# Designing an antibody Fv against a DUF2922 protein

The target is a DUF2922 domain-containing protein from Paenibacillaceae.

Target sequence: MKTLEMIFATSDGGTMRITVSNPKIPIDPAQVTAVMDLVVAKQLFATMSGRIIGKKSARVVDQTATPVSIA

Starting binder, numbered sequentially along each chain: VH: EVQLVESGGGLIQPGGSLRLSCAASGLNLNNDFMHWVRQAPGKGLEWVSVLLSPEFTEYADSVKGRFTISRNNSKNTLYLQMNSLRAEDTAIYYCARQDGQSFDSWGQGTLVTVSS VL: DIQMTQSPSSVSASVGDRVTITCRASQGIYNNLAWYQQKPGKAPQLLIYAVSSLASGVPPRFSGSGSGTDFTLTITSLQPEDFASYYCQQNFGTVKFTFGGGTKVEIK

A model of the two together, with the target as the first chain:
């Protein structure tokens, strides 16, 4: 399963992570940037200890699980 | 003033398909996260889907794989393509705009009835 | 996904009463909580955002409080136009939103 993680800097010096499942592959960096810019400009998510002040990074996380047979 | 007008609801048999539309005015869909929310008769609100961009969408587990959210920028219209409809999909479907951490603008809703 | 448990499911009250509605998240959501009012036959309308901030045009008899997992909507002097259904909603850490099950405020 692939997940897009968008990481933002917060005003308290921390970070906030927003995730989207099953992003279209390959990732278009311009689309990620545009979405992240909207989050910052419109303050689409709030934090307890600060506000989102900028973009920090983004990544795609791909996790798989392989069953192990047990008896 | 933001206005959202849904259409495309109706009566359909189980297994059928419908496409809902949400015509927007007073906003540019490129600049907002847009959502679908539904409400079964006599029940509460259930979040259905969000469009962040044409490439980044998310769905409630109950509709994932059957519903597709999209938009047409030249028509400033949001869509919900609903396939493999089931009786439990019967609801009023609203489109909504996210402003900040909440939905500040809602359409009037369009009724979808899935019945034999 | 984060589950939102709202209580009570309904309350019967008279004009002038104080009404308290609670919403509990299955995990911490900080201040990512909103409340909506829905009158019969109408679309929902935003009432409170960020736990305690009143949306435009919302009278001061409405207030929100809470933090973490436990949140409260209070109407301090119920008016005839306040008989409606109320829903909490969150979107912490994800683009998915979830709603509470709703509370119907009915005239006694």
């Amino acid at each position: 399963m692939k997940t897009l993680e968008m990481i933002f800097a917060t005003s308290d010096g921390g970070t906030m992570r927003i995730t989207v499942s099953n992003p279209k592959i390959p990732i278009d960096p311009a689309q990620v940037t545009a979405v992240m810019d909207l989050v910052v400009a419109k303050q689409l998510f709030a934090t307890m200890s600060g506000r989102i002040i900028g973009k920090k990074s983004a990544r795609v996380v791909d996790q798989t699980a392989t069953p192990v047979s047990i008896a | 003033e933001v206005q959202l007008v849904e259409s495309g609801g109706g009566l359909i048999q189980p297994g059928g398909s419908l496409r809902l539309s949400c015509a927007a005015s007073g906003l540019n869909l490129n600049n907002d996260f847009m959502h679908w929310v539904r409400q079964a008769p006599g029940k509460g609100l259930e979040w259905v889907s969000v469009l962040l961009s044409p490439e980044f969408t998310e769905y409630a587990d109950s509709v994932k794989g059957r519903f597709t959210i999209s938009r047409n920028n030249s028509k400033n219209t949001l869509y919900l393509q609903m396939n493999s409809l089931r009786a439990e999909d019967t609801a009023i479907y609203y489109c909504a705009r996210q402003d900040g951490q909440s939905f500040d603008s809602w359409g009037q809703g369009t009724l979808v009835t899935v019945s034999s | 996904d984060i589950q939102m448990t709202q209580s009570p499911s309904s309350v019967s009250a008279s004009v002038g009463d104080r009404v308290t509605i609670t919403c509990r998240a299955s995990q911490g959501i900080y201040n990512n909580l909103a409340w909506y009012q829905q009158k019969p036959g109408k679309a929902p309308q935003l009432l409170i955002y960020a736990v305690s901030s009143l949306a435009s045009g919302v009278p001061p008899r409405f207030s929100g409080s809470g933090s973490g997992t436990d949140f409260t909507l209070t109407i301090t002097s119920l008016q005839p136009e306040d008989f409606a259904s109320y829903y909490c909603q969150q979107n912490f850490g994800t683009v998915k939103f979830t709603f509470g099950g709703g509370t119907k405020v009915e005239i006694k």

No binder here has been made or assayed; all structures and binding effects are computed predictions.

## Step 1. VH 32, VH 100 and VL 91

A variant with D to I at VH position 32, G to R at VH position 100 and N to D at VL position 91 is set against the starting design, and its predicted binding is far inferior. No reliable pose emerges. Isoleucine cannot keep the salt bridge from VH D32 to target K42, arginine brings positive charge near that lysine, and aspartate puts a charge where VL N91 packs on target F45. Any of these could be responsible. The starting design remains the running best.

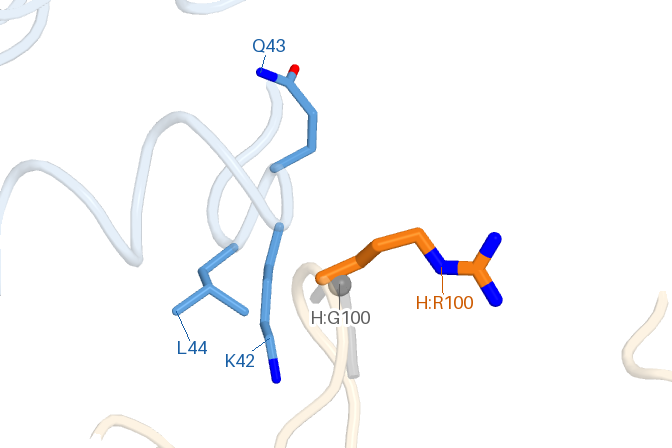
VH G100R overlaid on the earlier pose near target K42, Q43 and L44, with the old side chain gray, the new one orange and target residues blue. Here and below, any dashes link polar atoms that lie close in one sampled model; the text counts only contacts that most of the models share.

## Step 2. VH 52

Provided L to W at VH position 52 is present, the binder's predicted hold on the target loosens sharply. In CDR-H2, L52 rests against V35 on a target helix, whereas the tryptophan variant finds no dependable pose. The larger ring probably lacks room, and leucine stays.

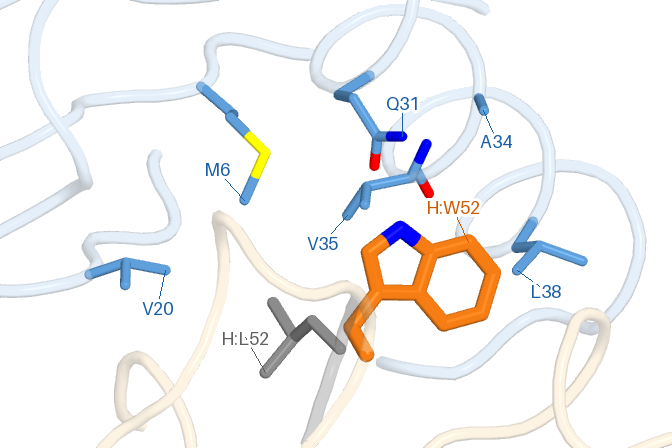
VH L52W overlaid on the earlier pose, with target V20, Q31, V35 and L38.

## Step 3. VH 31, 56 and 58

N to Q at position 31, F to Y at position 56 and E to S at position 58, applied together to VH, yield a looser predicted binder. VH F56 normally sits among target L4, P23, I27, Q31, V32 and V35. The pose now shifts, and the tyrosine lies against target A41 and K42 instead. VH N31 gives up its backbone hydrogen bond to target K42, VH E58 its bonding to target S21, and VH L52 its packing. The causes cannot be separated, and all three mutations are dropped.

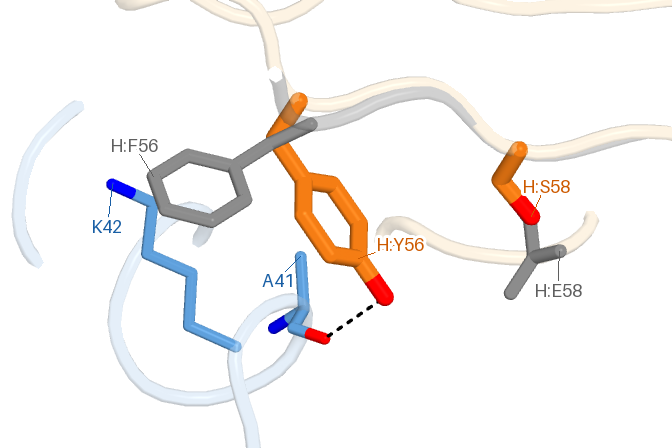
VH F56Y and E58S near target A41 and K42, with the old binder overlaid on the new pose.

## Step 4. VL 94

In the mutant with T to F at VL position 94, predicted target binding is greatly diminished. The threonine, in CDR-L3, only grazes the target. Phenylalanine packs on target I18, and VL Y30 reaches target T47, but VH F33 leaves target V35, and VH Q98 and Q101 lose their hydrogen bonds to the backbone of target L44 and Q43. The added bulk seems to unseat more valuable contacts, so threonine is kept.

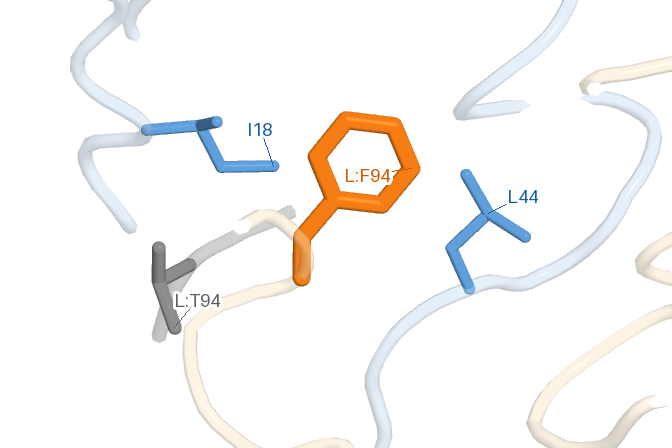
VL T94F with target I18 and L44, the old binder overlaid on the new pose.

## Step 5. VH 98

The variant with Q to E at VH position 98 has a predicted affinity far below the running best. In CDR-H3, Q98 packs on target L44 and hydrogen-bonds to its backbone; with glutamate, no credible complex forms. Although similar in shape, glutamate cannot donate a hydrogen bond and is costly to bury, which may explain the loss. Glutamine stays.

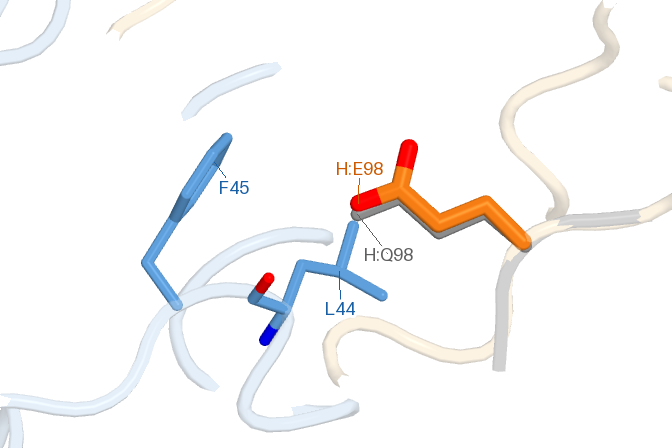
VH Q98E overlaid on the earlier pose beside target L44 and F45.

## Step 6. VH 31

When N to D at VH position 31 is set against the running best, predicted binding is about the same. Both residues bond to target K42 through their own backbone, so side-chain identity plausibly matters little here. The new negative charge forms no salt bridge, and the mutation is not adopted.

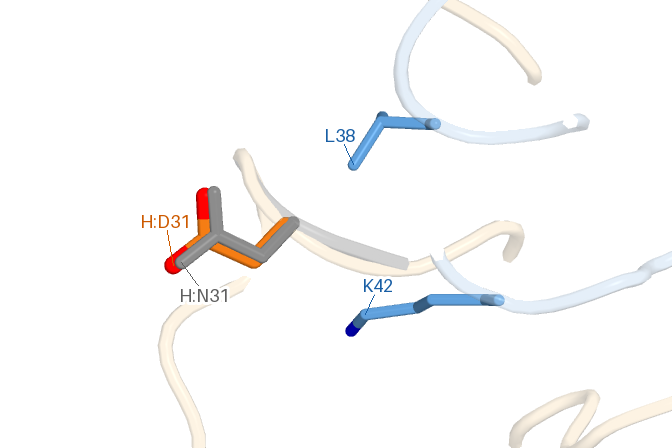
VH N31D beside target L38 and K42.

## Step 7. VL 91

With N to S at VL position 91, the binder's hold is expected to loosen. Asparagine packs on target F45, which the shorter serine scarcely reaches. VL F97 picks up contact with that ring but apparently does not compensate. Asparagine is retained.

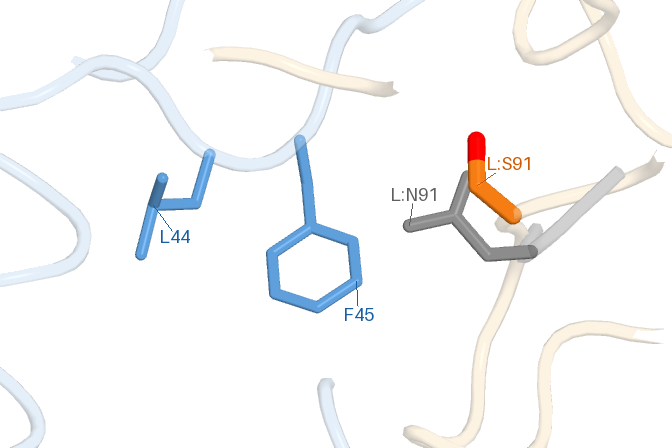
VL N91S beside target L44 and F45.

## Step 8. VH 56

F to H at VH position 56, applied alone, yields a much looser predicted binder. The pose changes, and histidine, like tyrosine in step 3, ends up against target A41 and K42, bonding to the A41 backbone. The largely hydrophobic patch that holds phenylalanine appears to disfavor polar rings. F56 remains in VH.

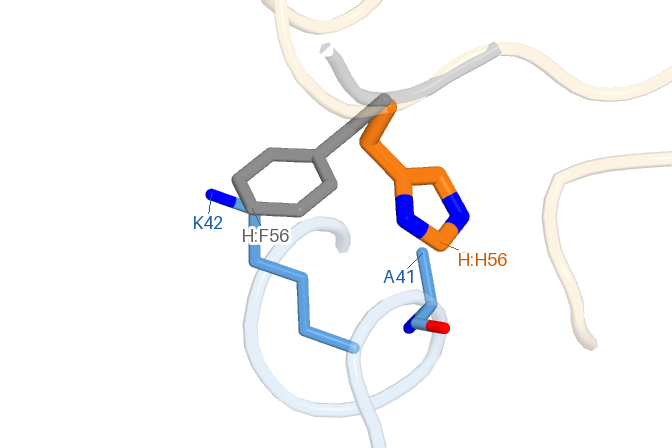
VH F56H near target A41 and K42, with the old binder overlaid on the new pose.

## Step 9. VH 32, VH 55 and VL 95

In the mutant combining D to E at VH position 32, E to S at VH position 55 and V to P at VL position 95, predicted binding is enhanced. VH E32 preserves the salt bridge to target K42. VH S55 keeps the backbone pairing with target K24, adds hydrogen bonding to target Q31 and removes a negative charge near target D28. VL P95 extends packing from target V20 to I18, while VH E58 settles against target V20 and S21. Relieved repulsion and better packing may both contribute. The trio becomes the running best.

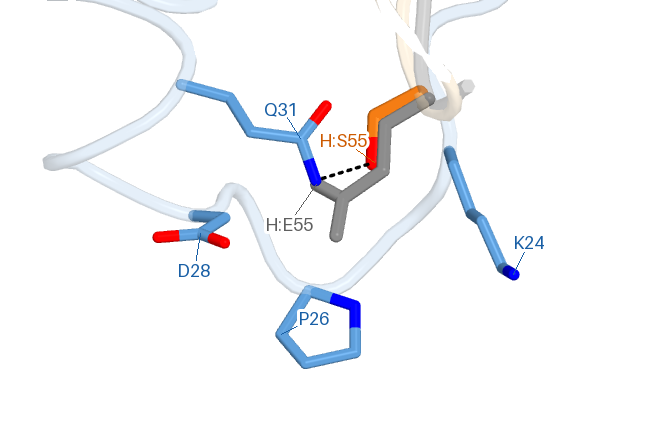
VH E55S with target K24, P26, D28 and Q31.

## Step 10. VH 56, VH 57 and VL 94

The variant with F to V at VH position 56, T to F at VH position 57 and T to Y at VL position 94 shows decreased predicted affinity. Valine contacts target L4, V20 and V35 but misses P23, I27, Q31 and V32. The new VH F57 packs on target K24, and VL Y94 on target I18 and F45. Yet VH Q98 loses target L44, echoing the other aromatic at VL 94 in step 4. The gains seem not to cover the losses, and the set is discarded.

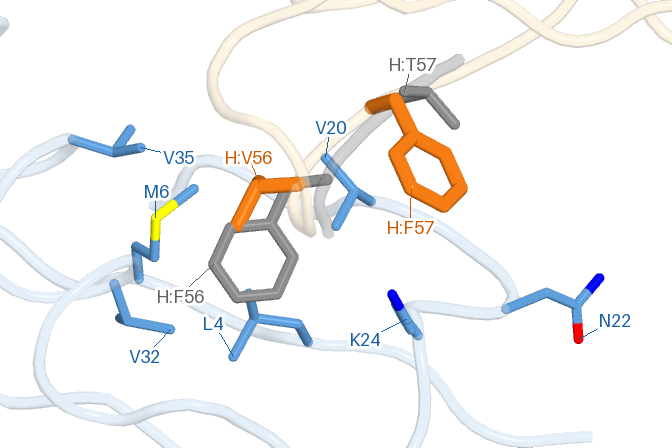
VH F56V and T57F with target L4, V20, K24, V32 and V35.

## Step 11. VH 58, VH 101 and VL 91

A variant with E to T at VH position 58, Q to V at VH position 101 and N to V at VL position 91 proves far inferior to the running best in predicted binding. Threonine drops the hydrogen bonding to target S21. VH V101 still packs on target F45 and A46 but cannot bond to the target Q43 backbone, and VL V91 only brushes target F45. Shortening these polar side chains probably costs anchors at separate sites. None is carried forward.

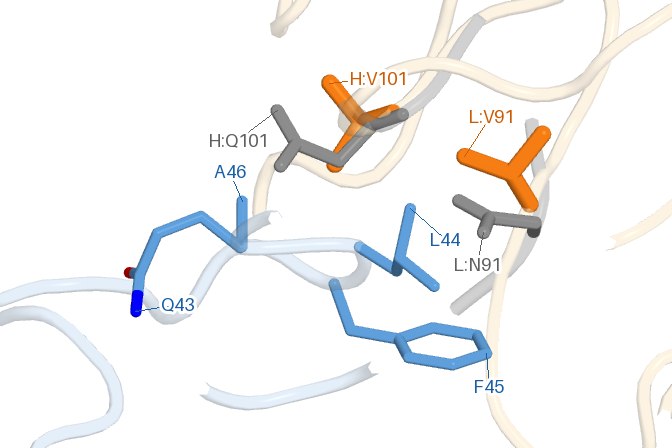
VH Q101V and VL N91V along target Q43, L44, F45 and A46.

## Step 12. VH 58

Provided E to Y at VH position 58 is present, the predicted hold weakens greatly. Glutamate packs along the target strand at V20 and S21 and bonds to both backbone and side chain of S21. With tyrosine, the pose is unresolved. Like serine and threonine, it presumably cannot reproduce that arrangement, so glutamate stays.

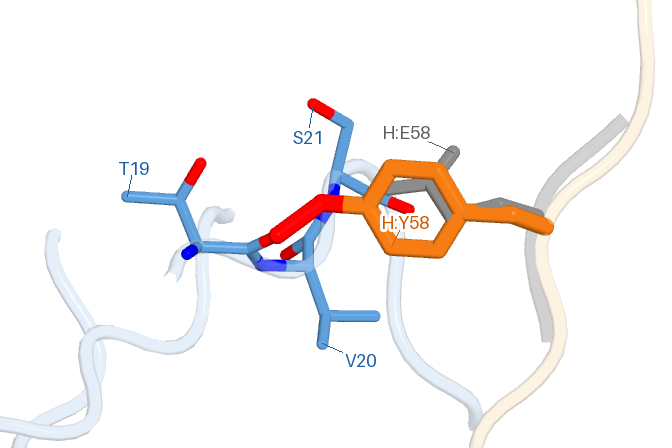
VH E58Y beside target T19, V20 and S21.

## Step 13. VH 100

G to F at VH position 100, applied to this binder, yields tighter predicted binding. Glycine makes only glancing contact with target K42, Q43 and L44. Phenylalanine packs on target Q43 and forms a backbone-to-backbone hydrogen bond with target K42. VL N91 also gains a bond to the target L44 backbone, although VL F92 leaves target M16. The ring probably fills unused space and steadies CDR-H3. This is the new running best.

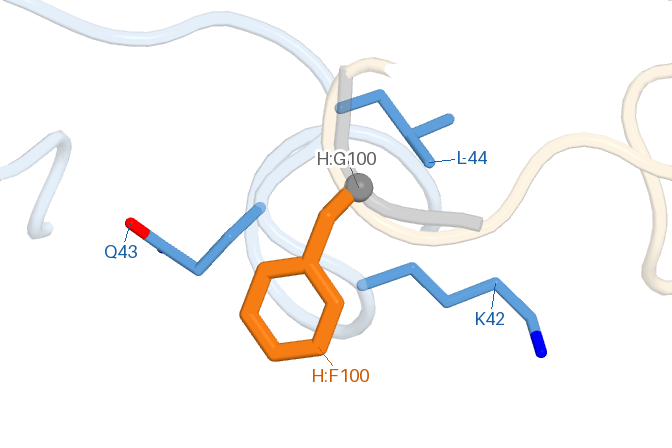
VH G100F beside target K42, Q43 and L44.

## Step 14. VH 33, VH 56 and VL 31

In the mutant with F to D at VH position 33, F to E at VH position 56 and N to S at VL position 31, predicted binding is severely diminished. No trustworthy pose remains. VH F33 normally covers target V35, L38, V39 and L44, so both VH mutations put acids against hydrophobic surfaces, a likely cause. The VL mutation removes an asparagine bonded to the target M48 backbone and may add to the loss. All are rejected.

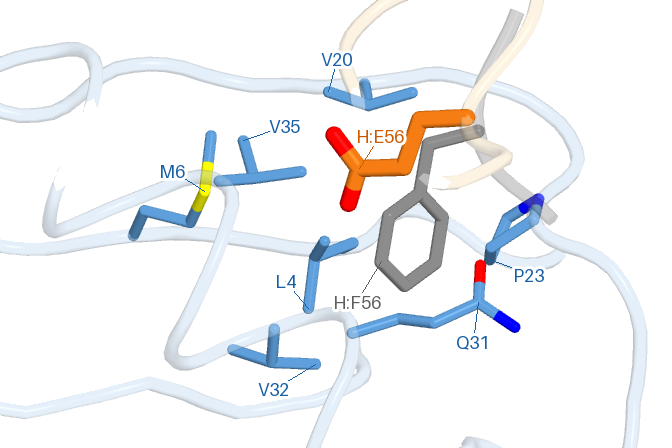
VH F56E overlaid on the earlier pose, with target L4, P23, Q31, V32 and V35.

## Step 15. VH 31, VH 100 and VL 30

The variant with N to Y at VH position 31, F to N at VH position 100 and Y to R at VL position 30 falls far below the running best in predicted affinity. VH Y31 packs on target L38 and bonds to K42. VL R30 bonds to the target M48 backbone but gives up packing on target M16 and T47. VH N100 loses the contacts phenylalanine gained, which fits step 13, though its share is not isolated. The running best stands.

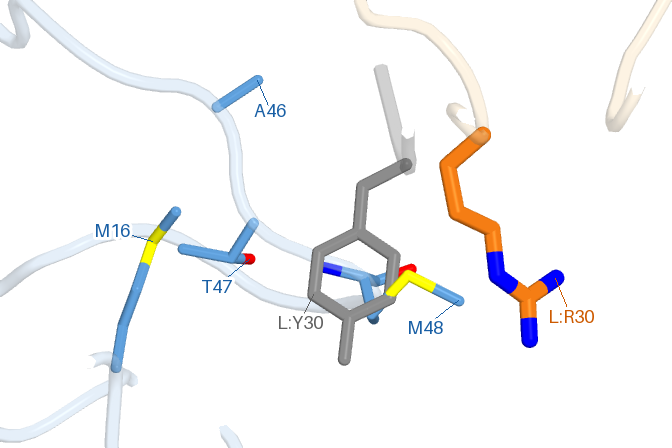
VL Y30R with target M16, A46, T47 and M48.

## Step 16. VH 32, VH 103 and VL 30

When E to N at VH position 32, F to L at VH position 103 and Y to S at VL position 30 are set against the running best, predicted binding is superior. VH N32 replaces the salt bridge to target K42 with a hydrogen bond, so the charge appears dispensable. VL S30 leaves target M16, bonds to the target T47 backbone and still packs on M48. VL F92 gains packing on target A46 and M48, perhaps using the freed space, and VH Q101 on target L44. Neither residue at VH 103 steadily touches the target, so contacts do not explain its role. All three enter the running best.

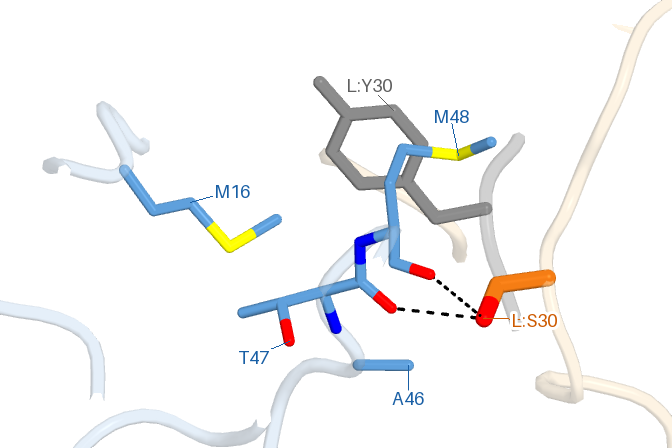
VL Y30S with target M16, A46, T47 and M48.

## Step 17. VH 55, VL 91 and VL 92

Given S to G at VH position 55, N to S at VL position 91 and F to H at VL position 92, the predicted hold loosens sharply. Glycine keeps the backbone pairing with target K24 but loses the bonding to Q31. VL S91, already unfavorable alone, drops the bond to target L44, and VL H92 abandons target A46, T47 and M48. VH F56 also loses target I27. These losses probably add up, and the mutations are discarded.

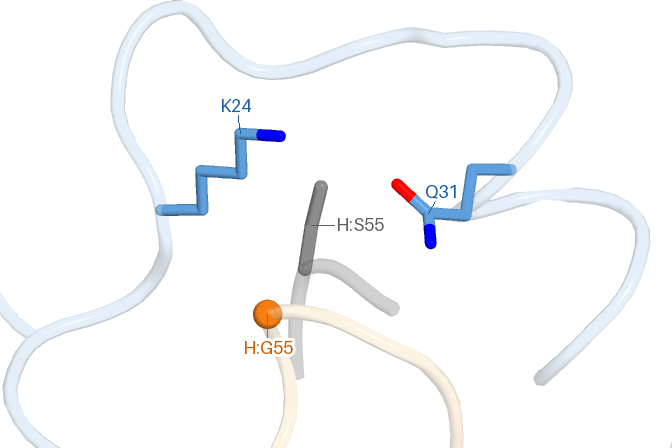
VH S55G beside target K24 and Q31.

## What the target wants from a binder

The best design is that of step 16, with a confidently modelled interface and far better predicted binding than the start. It carries VH D32N, E55S, G100F and F103L, and VL Y30S and V95P.

Final sequence: VH: EVQLVESGGGLIQPGGSLRLSCAASGLNLNNNFMHWVRQAPGKGLEWVSVLLSPSFTEYADSVKGRFTISRNNSKNTLYLQMNSLRAEDTAIYYCARQDFQSLDSWGQGTLVTVSS VL: DIQMTQSPSSVSASVGDRVTITCRASQGISNNLAWYQQKPGKAPQLLIYAVSSLASGVPPRFSGSGSGTDFTLTITSLQPEDFASYYCQQNFGTPKFTFGGGTKVEIK

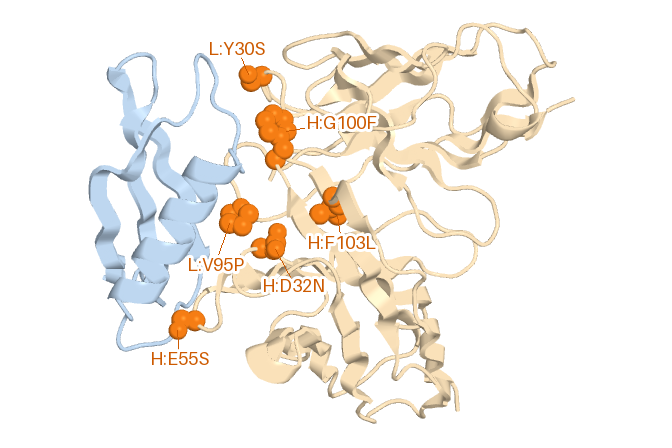
The final complex, with the target pale blue, the binder pale orange and side chains that differ from the start as orange spheres.

The predictions favor hydrophobic cover for the target's helical face and its surroundings: phenylalanine at VH 33 and 56, and leucine at VH 52. Along the target loop from Q43 to M48, they favor neutral amides that bond to the backbone at VH 98, VH 101 and VL 91, with phenylalanine packing at VH 100 and VL 92. Glutamate at VH 58 anchors target S21.

Serine at VH 55 and VL 30, proline at VL 95 and asparagine at VH 32 also suit the modelled interface, although each arrives alongside other mutations. Target K42 accepts either an acidic or a neutral polar partner.

The predictions argue against polar or charged replacements at VH 56, an acid at VH 98, shorter side chains at VL 91, and large rings at VH 52, VH 58 or VL 94. A new contact appears to help only when the existing anchors stay in place.